# Nanobody replacements on a helical face of a DUF3800 protein

The target was a DUF3800 domain-containing protein from the FCB group of bacteria, possibly one domain of a longer chain.

Target sequence: MYLMYVDESGDTGLVNSPTRYFILTGIVFHELRWTNILSDLVAFRKSLRDSKGLKLREEIHAKDFINKPGALMRIQRNDRVDILKKCIVWLNSQSDVSVFSIVVDKQGKTGDIFELAWNALIMRFENTIRYKNFPGPQNADDRGIVFSDNTDGAKLTKLIRKMRHYNTIPNTGNLYGGGYRNMRLQYLIEDPIMRDSANSLMHQIADVTAYMIRQKYEPNAYMKKKAGQTMYKKLEDVALKVASKNNDFGLVEL

The site was a helical surface spanning target W34 to K52, together with D79, K86, V89, W90 and S93. The binder was a 120-residue nanobody, numbered sequentially rather than by an antibody scheme.

Starting design: QVKLQQSGGGLVQPGGSLRLSCAASESLFRGGSLGWYRQAPGNQRELVATIFGGGALDYADSVKGRFTISRDNAKNTVYLQMNNLEPGDTAVYYCNLFRLDRDMRDLDYWGQGTQVTVSS

Co-folded model of the target and the binder:
């Protein structure tokens, strides 16, 4: 079974939104890798405690880390940026882990940004399981499960339940003579599982990853000075290349 | 009874080199994250270098470019190669191994310590 940990950067609003881009990032690995990956992540957090003074219970929330650190002001701003970079470098070192992201440019768009982004993310996850394109363990009956931040959980649950019964996809070109087909979800089990990111180290890594990917498209002034626009490139070794046509970084640009 | 066995260390002149070693059992070493710490008299213990179970490397700023952490999985041993040693590198060096077991319990072991002294 494949586990996908999802977090976001930016918001889905079209009116008076502070962000032009909405990013969803999925981190995927097989359940047979779970103990080793989690063990290594705890070791990484212990190293941040011992080198940078970040307590184990202190949440890494990338936006607040840079702009609104609160009590984390005791850690110098350059060290807070270094922590975020180290998260990306740590993630890129993992074997049998895949990372991909939906990038929504909201300019000129109408309709539901949340559903647009989540539908695309879920379909990429579903199809990658279907065609056995994830690295690491592969079993004939492997399925997937989604772990998300507890924000918007009711809306996500409704979307995934709908997609299990009715997910109309337009036919492209003349292959099917035009019209629509129903591409129901067949490989995902359960409703999305909501996790408080304060209690989920993997969601904190997903948050940092989504934030750094958004810096590629709309960097803040401080991150621009720190070359934050290019931090996404450090994920090349874990990028799910089958998810994206036009780049090697698993970025699905909508 | 000692889970991590350290070797190496000693007295060296500024600009010299030393290699520290830390060996563990295969069952403990496999999938473990290993680090080197140091403690000078009157100071807190500080992290020097880490090699994570996934293979990522990290170094304290004070040792970057001079120290190299590496692991030999066949010998279940981690090394710290210390080059261009400075008097500020004088400390007792400890290896650490961390992993979770299958029951999600912390396995957190320390070596006995090795004195490194850099003086003219």
């Amino acid at each position: 079974m494949y586990l996908m940990y999802v977090d976001e950067s930016g918001d889905t609003g079209l009116v008076n939104s502070p962000t032009r881009y909405f990013i969803l990032t999925g981190i995927v690995f097989h359940e047979l890798r779970w103990t080793n990956i989690l063990s290594d992540l705890v070791a990484f957090r212990k190293s941040l405690r011992d080198s940078k003074g970040l307590k184990l219970r202190e949440e890494i929330h990338a936006k607040d880390f840079i702009n609104k650190p609160g009590a984390l002001m005791r850690i110098q701003r350059n060290d807070r940026v270094d922590i975020l970079k180290k998260c990306i470098v740590w993630l890129n070192s993992q074997s049998d882990v895949s990372v991909f992201s939906i990038v929504v440019d909201k300019q000129g768009k109408t309709g539901d940004i949340f559903e647009l982004a989540w539908n695309a993310l879920i379909m990429r996850f579903e199809n990658t399981i279907r065609y056995k394109n994830f690295p690491g363990p592969q079993n004939a009956d492997d399925r997937g499960i989604v772990f998300s931040d507890n924000t918007d959980g009711a809306k996500l649950t409704k979307l995934i339940r709908k997609m299990r019964h009715y997910n109309t996809i337009p036919n492209t070109g003349n292959l099917y003579g035009g019209g629509y087909r129903n591409m129901r979800l067949q490989y995902l089990i359960e409703d999305p599982i909501m996790r408080d990111s304060a209690n989920s180290l993997m969601h904190q890594i997903a948050d940092v990853t989504a934030y750094m990917i958004r810096q590629k498209y709309e960097p803040n002034a401080y991150m621009k000075k720190k070359a934050g626009q290019t931090m996404y490139k450090k994920l090349e070794d874990v990028a799910l290349k089958v998810a994206s046509k036009n780049n090697d970084f698993g970025l699905v640009e909508l | 009874q000692v889970k991590l066995q350290q070797s190496g260390g000693g007295l060296v002149q500024p600009g010299g080199s030393l290699r520290l070693s830390c060996a563990a059992s295969e069952s403990l070493f496999r999938g473990g994250s290993l680090g080197w710490y140091r403690q000078a008299p009157g100071n807190q213990r500080e992290l020097v270098a880490t090699i994570f179970g996934g293979g990522a490397l990290d170094y304290a700023d004070s040792v970057k470019g001079r120290f190299t952490i590496s692991r030999d999985n066949a010998k279940n041993t981690v090394y710290l190669q210390m080059n261009n040693l400075e008097p500020g590198d004088t400390a007792v060096y400890y290896c650490n191994l961390f992993r979770l077991d299958r029951d999600m319990r912390d396995l957190d072991y320390w070596g006995q310590g090795t004195q490194v002294t850099v003086s003219s």

All structures and binding outcomes here were computed, not measured. Each mutant was built on and compared with the best design so far, called the reference.

## The flanks of the site and target K46

The first mutant modeled was G31D/D58P, and it appeared to impair binding severely, leaving no reliable pose. Binder G31 in CDR1 had only grazed target S39, while D58 in CDR2 had packed against target K86 and formed a salt bridge with it. Proline removes that charge and constrains the backbone, but either replacement could have been responsible.

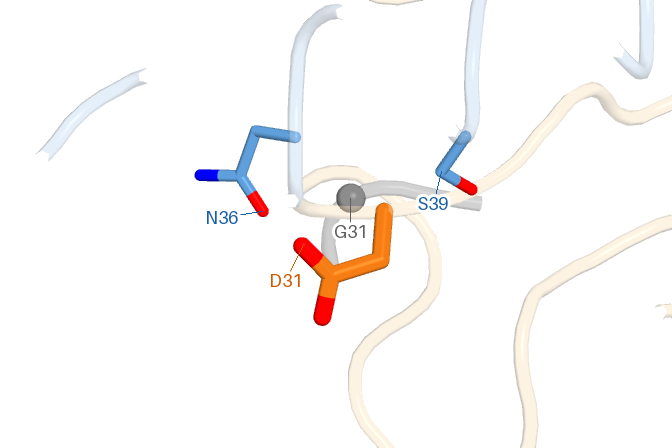
G31D overlaid on the reference pose near target N36 and S39, with the old side chain gray, the new one orange and target residues blue. In every panel, a dashed line is a polar contact in that particular model; only those that persist from model to model count as bonds in the text.

For the F98W mutant, in CDR3, predicted binding weakened. Tryptophan kept the phenylalanine's contacts with target V42, A43 and K46 and added S39. However, binder Y37 stopped packing against target D50, and binder D106 lost its salt bridge to K46. The larger ring may have nudged the interface out of register.

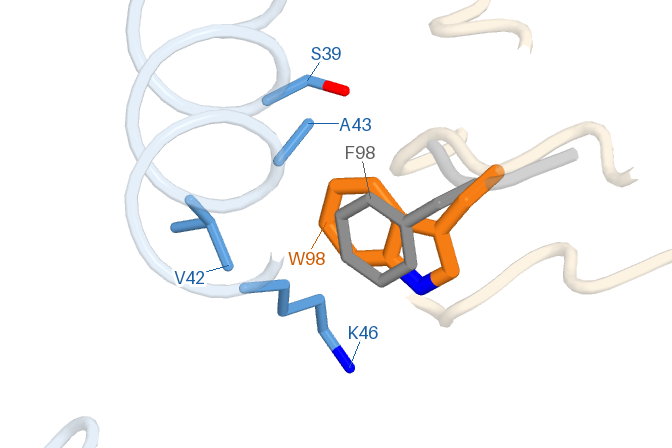
F98W beside target S39, V42, A43 and K46.

D106R, also in CDR3, was strongly unfavorable for predicted binding, and no dependable complex emerged. It put a positive side chain where aspartate had paired with target K46, probably turning attraction into repulsion.

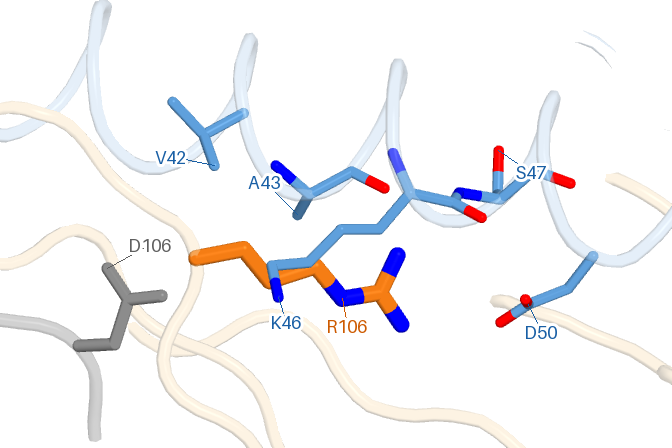
D106R overlaid on the reference pose near target V42, A43, K46 and D50.

## Around target D40

When S33D was modeled in CDR1, it appeared to damage binding badly, and the pose became uncertain. The serine had hydrogen-bonded to target D40. Aspartate would bring extra bulk and a like charge to that carboxylate.

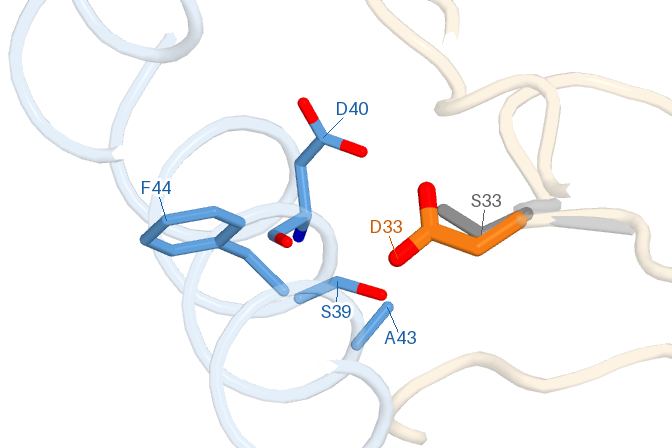
S33D overlaid on the reference pose near target S39, D40, A43 and F44.

For F52W/G53Y, in CDR2, expected binding strength fell sharply, with no credible pose. Binder F52 had lain against target A43, F44, S47 and W90, and the G53 backbone had hydrogen-bonded to D40. Two enlarged neighbors may have overfilled this space, though neither was tested alone.

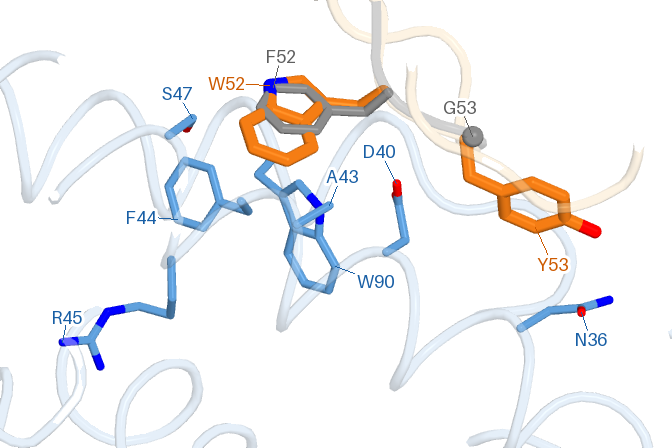
F52W/G53Y overlaid on the reference pose near target D40, A43, F44, S47 and W90.

S33K/G54T was highly unfavorable in the prediction and gave no settled complex. Both binder positions had hydrogen-bonded to target D40, G54 through its backbone in CDR2. Lysine could in principle pair with D40, but its length or the branched threonine may not have fitted.

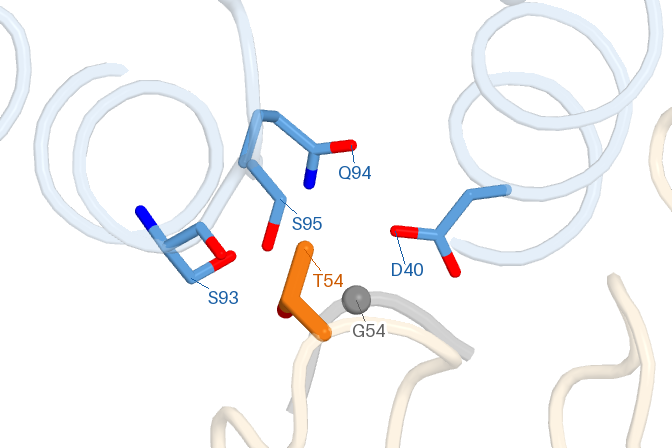
G54T overlaid on the reference pose near target D40, S93, Q94 and S95.

Modeled alone, G54L appeared to impair binding greatly, again without a trustworthy pose. This isolated position 54 as sensitive. Glycine may have allowed a turn geometry, or a close approach to target D40, that residues with side chains could not match.

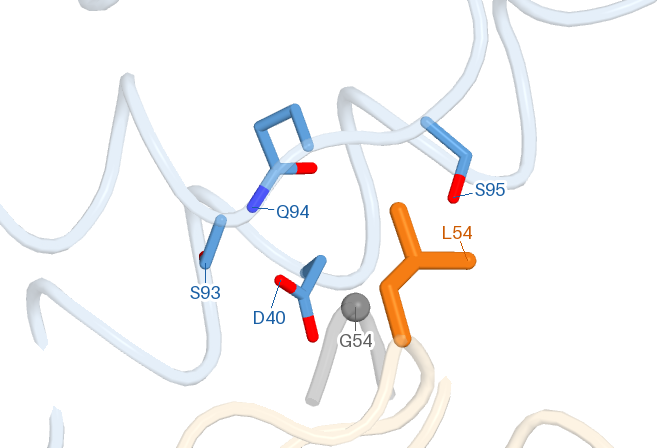
G54L with target D40, S93, Q94 and S95.

## The aromatic contacts and their neighbors

For T50S/F98W, computed binding dropped steeply and no convincing pose remained. Binder T50 in CDR2 had made only a glancing contact with target S47, while F98 had packed on V42, A43 and K46. The pair fared worse than F98W alone, suggesting that the threonine's methyl group mattered, at least in that background.

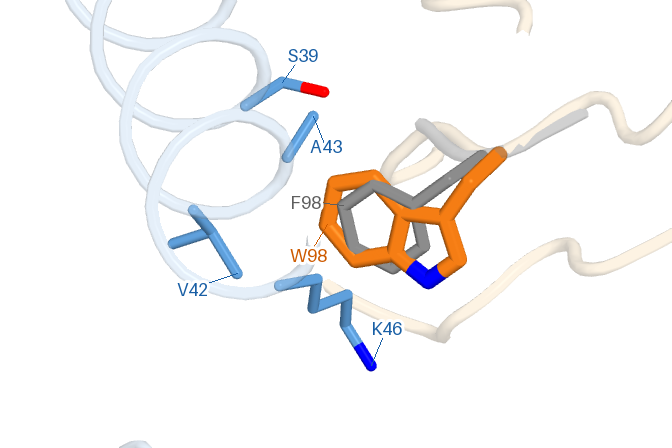
F98W from this mutant, with target S39, V42, A43 and K46.

S33F/G54S was very unfavorable for modeled binding, yielding no reliable placement. Both original residues had hydrogen-bonded to target D40. Phenylalanine lacks the serine's hydroxyl and is far larger, while even a small side chain at binder position 54 might disturb the turn. Their effects could not be separated.

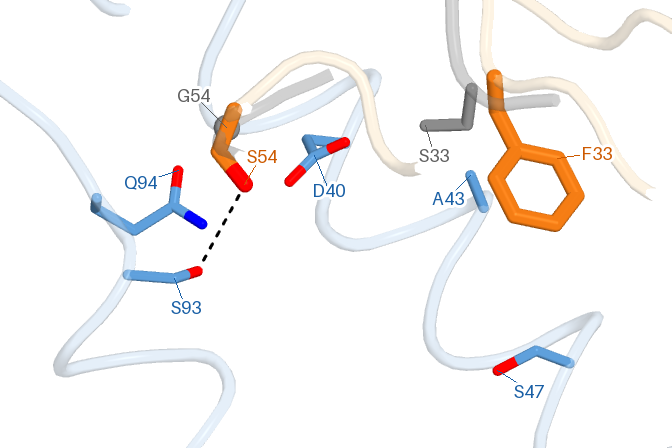
S33F/G54S with target D40, A43, S47, S93 and Q94.

The next mutant modeled, S33R/F98Y, appeared to harm binding severely and left the pose unresolved. Arginine replaced the small hydrogen-bond partner of target D40, and tyrosine added a hydroxyl to the ring lying against V42, A43 and K46. Crowding at either binder position was plausible.

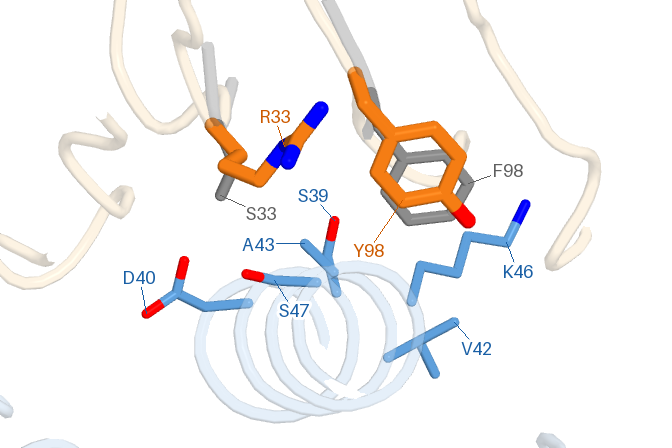
S33R/F98Y with target S39, D40, V42, A43, K46 and S47.

For F52Y/D106W, predicted binding strength held about steady. Binder Y52 retained all the phenylalanine's packing and added a hydrogen bond to target S47. Binder W106 gave up the K46 salt bridge but packed against target V42, K46 and L56. Gains and losses may have canceled, and the starting design remained the reference.

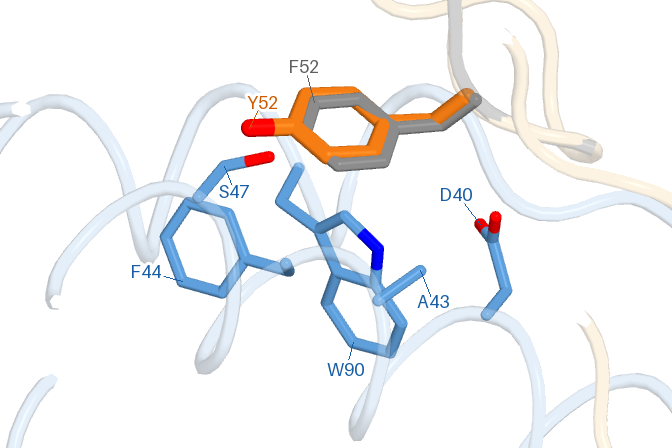
F52Y with target D40, A43, F44, S47 and W90.

## The CDR loops and the rim of the site

G31I/G53A was favorable for predicted binding and became the reference. Binder A53 kept the backbone hydrogen bond to target D40 and added packing against it, whereas I31 made no consistent target contact. Elsewhere, binder R99 gained a hydrogen bond to target N36, and framework D61 formed a salt bridge with target K52 while approaching the like-charged D79. A small shift in seating might explain these distant changes, but neither replacement could be credited alone.

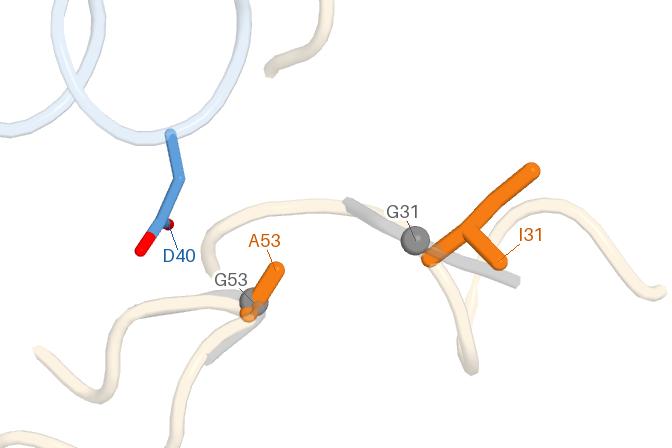
G31I/G53A with target D40.

Modeled on this new reference, G54T/A56V appeared to impair binding drastically, and no dependable pose was found. Binder G54 had bonded to target D40 through its backbone, and A56 in CDR2 had brushed V89, W90 and S93. The loss matched every earlier replacement of G54, so it said little about valine.

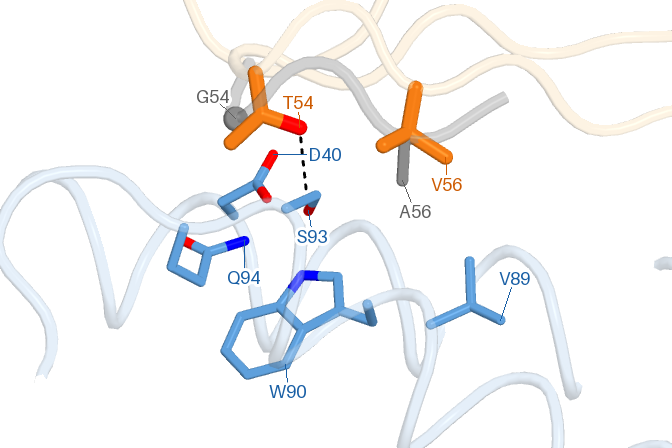
G54T/A56V with target D40, V89, W90, S93 and Q94.

For S33A/D106E, computed binding strengthened, and this mutant became the reference. In the preceding reference, binder S33 no longer bonded to target D40 and only skimmed A43; alanine lightly touched both. Binder E106 preserved the salt bridge to target K46. Shedding an underused hydroxyl or lengthening the acid might have helped, but the contacts did not clearly explain the gain.

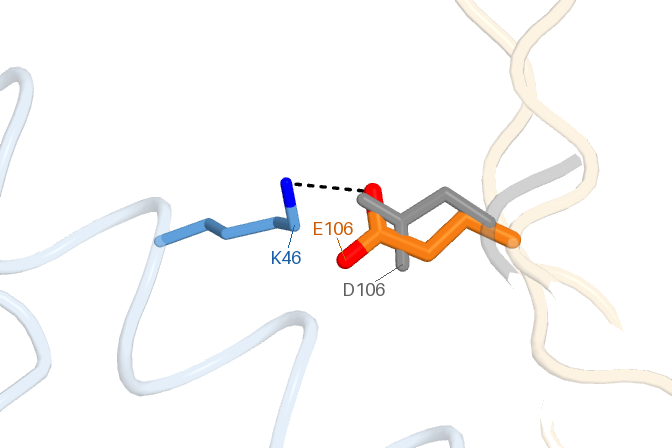
D106E with target K46.

D58N was favorable for predicted binding and was carried forward. Asparagine gave up the salt bridge to target K86 but still packed against it, and hydrogen-bonded to target S51 and to both the side chain and backbone of S47. Binder T50 now packed on and hydrogen-bonded to target S47, and framework L47 reached target S51. Meanwhile, binder A53 lost its packing on D40, and G54 its hydrogen bond. An amide can donate hydrogen bonds where a carboxylate cannot, and the resulting network apparently outweighed those losses.

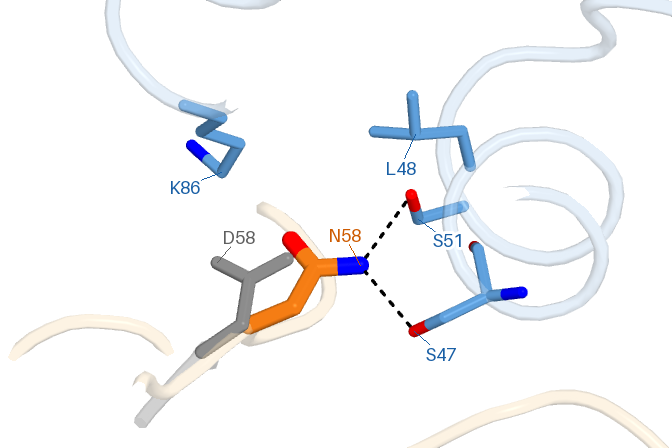
D58N with target S47, L48, S51 and K86.

## What the target favors

The best design overall carried G31I/S33A/G53A/D58N/D106E. It was predicted to bind far better than the starting design, with a confidently modeled interface.

Final design: QVKLQQSGGGLVQPGGSLRLSCAASESLFRIGALGWYRQAPGNQRELVATIFAGGALNYADSVKGRFTISRDNAKNTVYLQMNNLEPGDTAVYYCNLFRLDRDMRELDYWGQGTQVTVSS

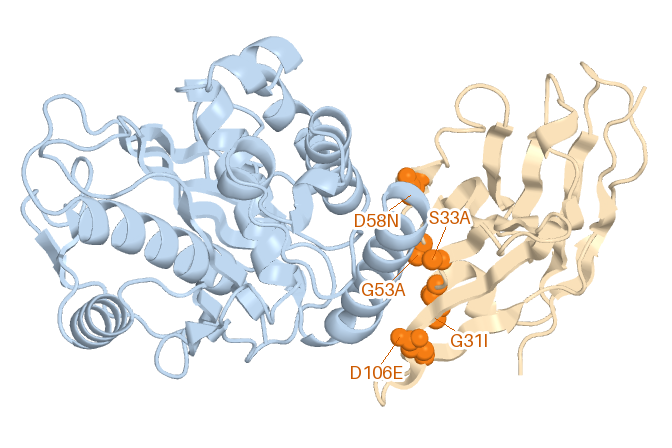
The final complex, with the target pale blue, the binder pale orange and side chains that differ from the start as orange spheres.

The predictions favored an aromatic core, with binder F52 against target A43, F44, S47 and W90, and binder F98 against V42, A43 and K46. Binder L100 and M104 extended the hydrophobic packing toward target L38 and W34, and Y37 bonded to target D50, though these three positions were never varied.

Near target D40, the models favored small binder residues: alanine at 33 and 53, and glycine at 54. Around target S47 and S51 they favored neutral hydrogen-bonding groups, with asparagine at binder 58 and threonine retained at 50. Opposite target K46 they favored an acid at binder 106, although tryptophan was tolerated alongside F52Y.

The predictions argued against arginine at 106, a larger ring at 98, charged or bulky residues at 33, and replacing G54. Several of these lessons rested on paired replacements, and all await experimental testing.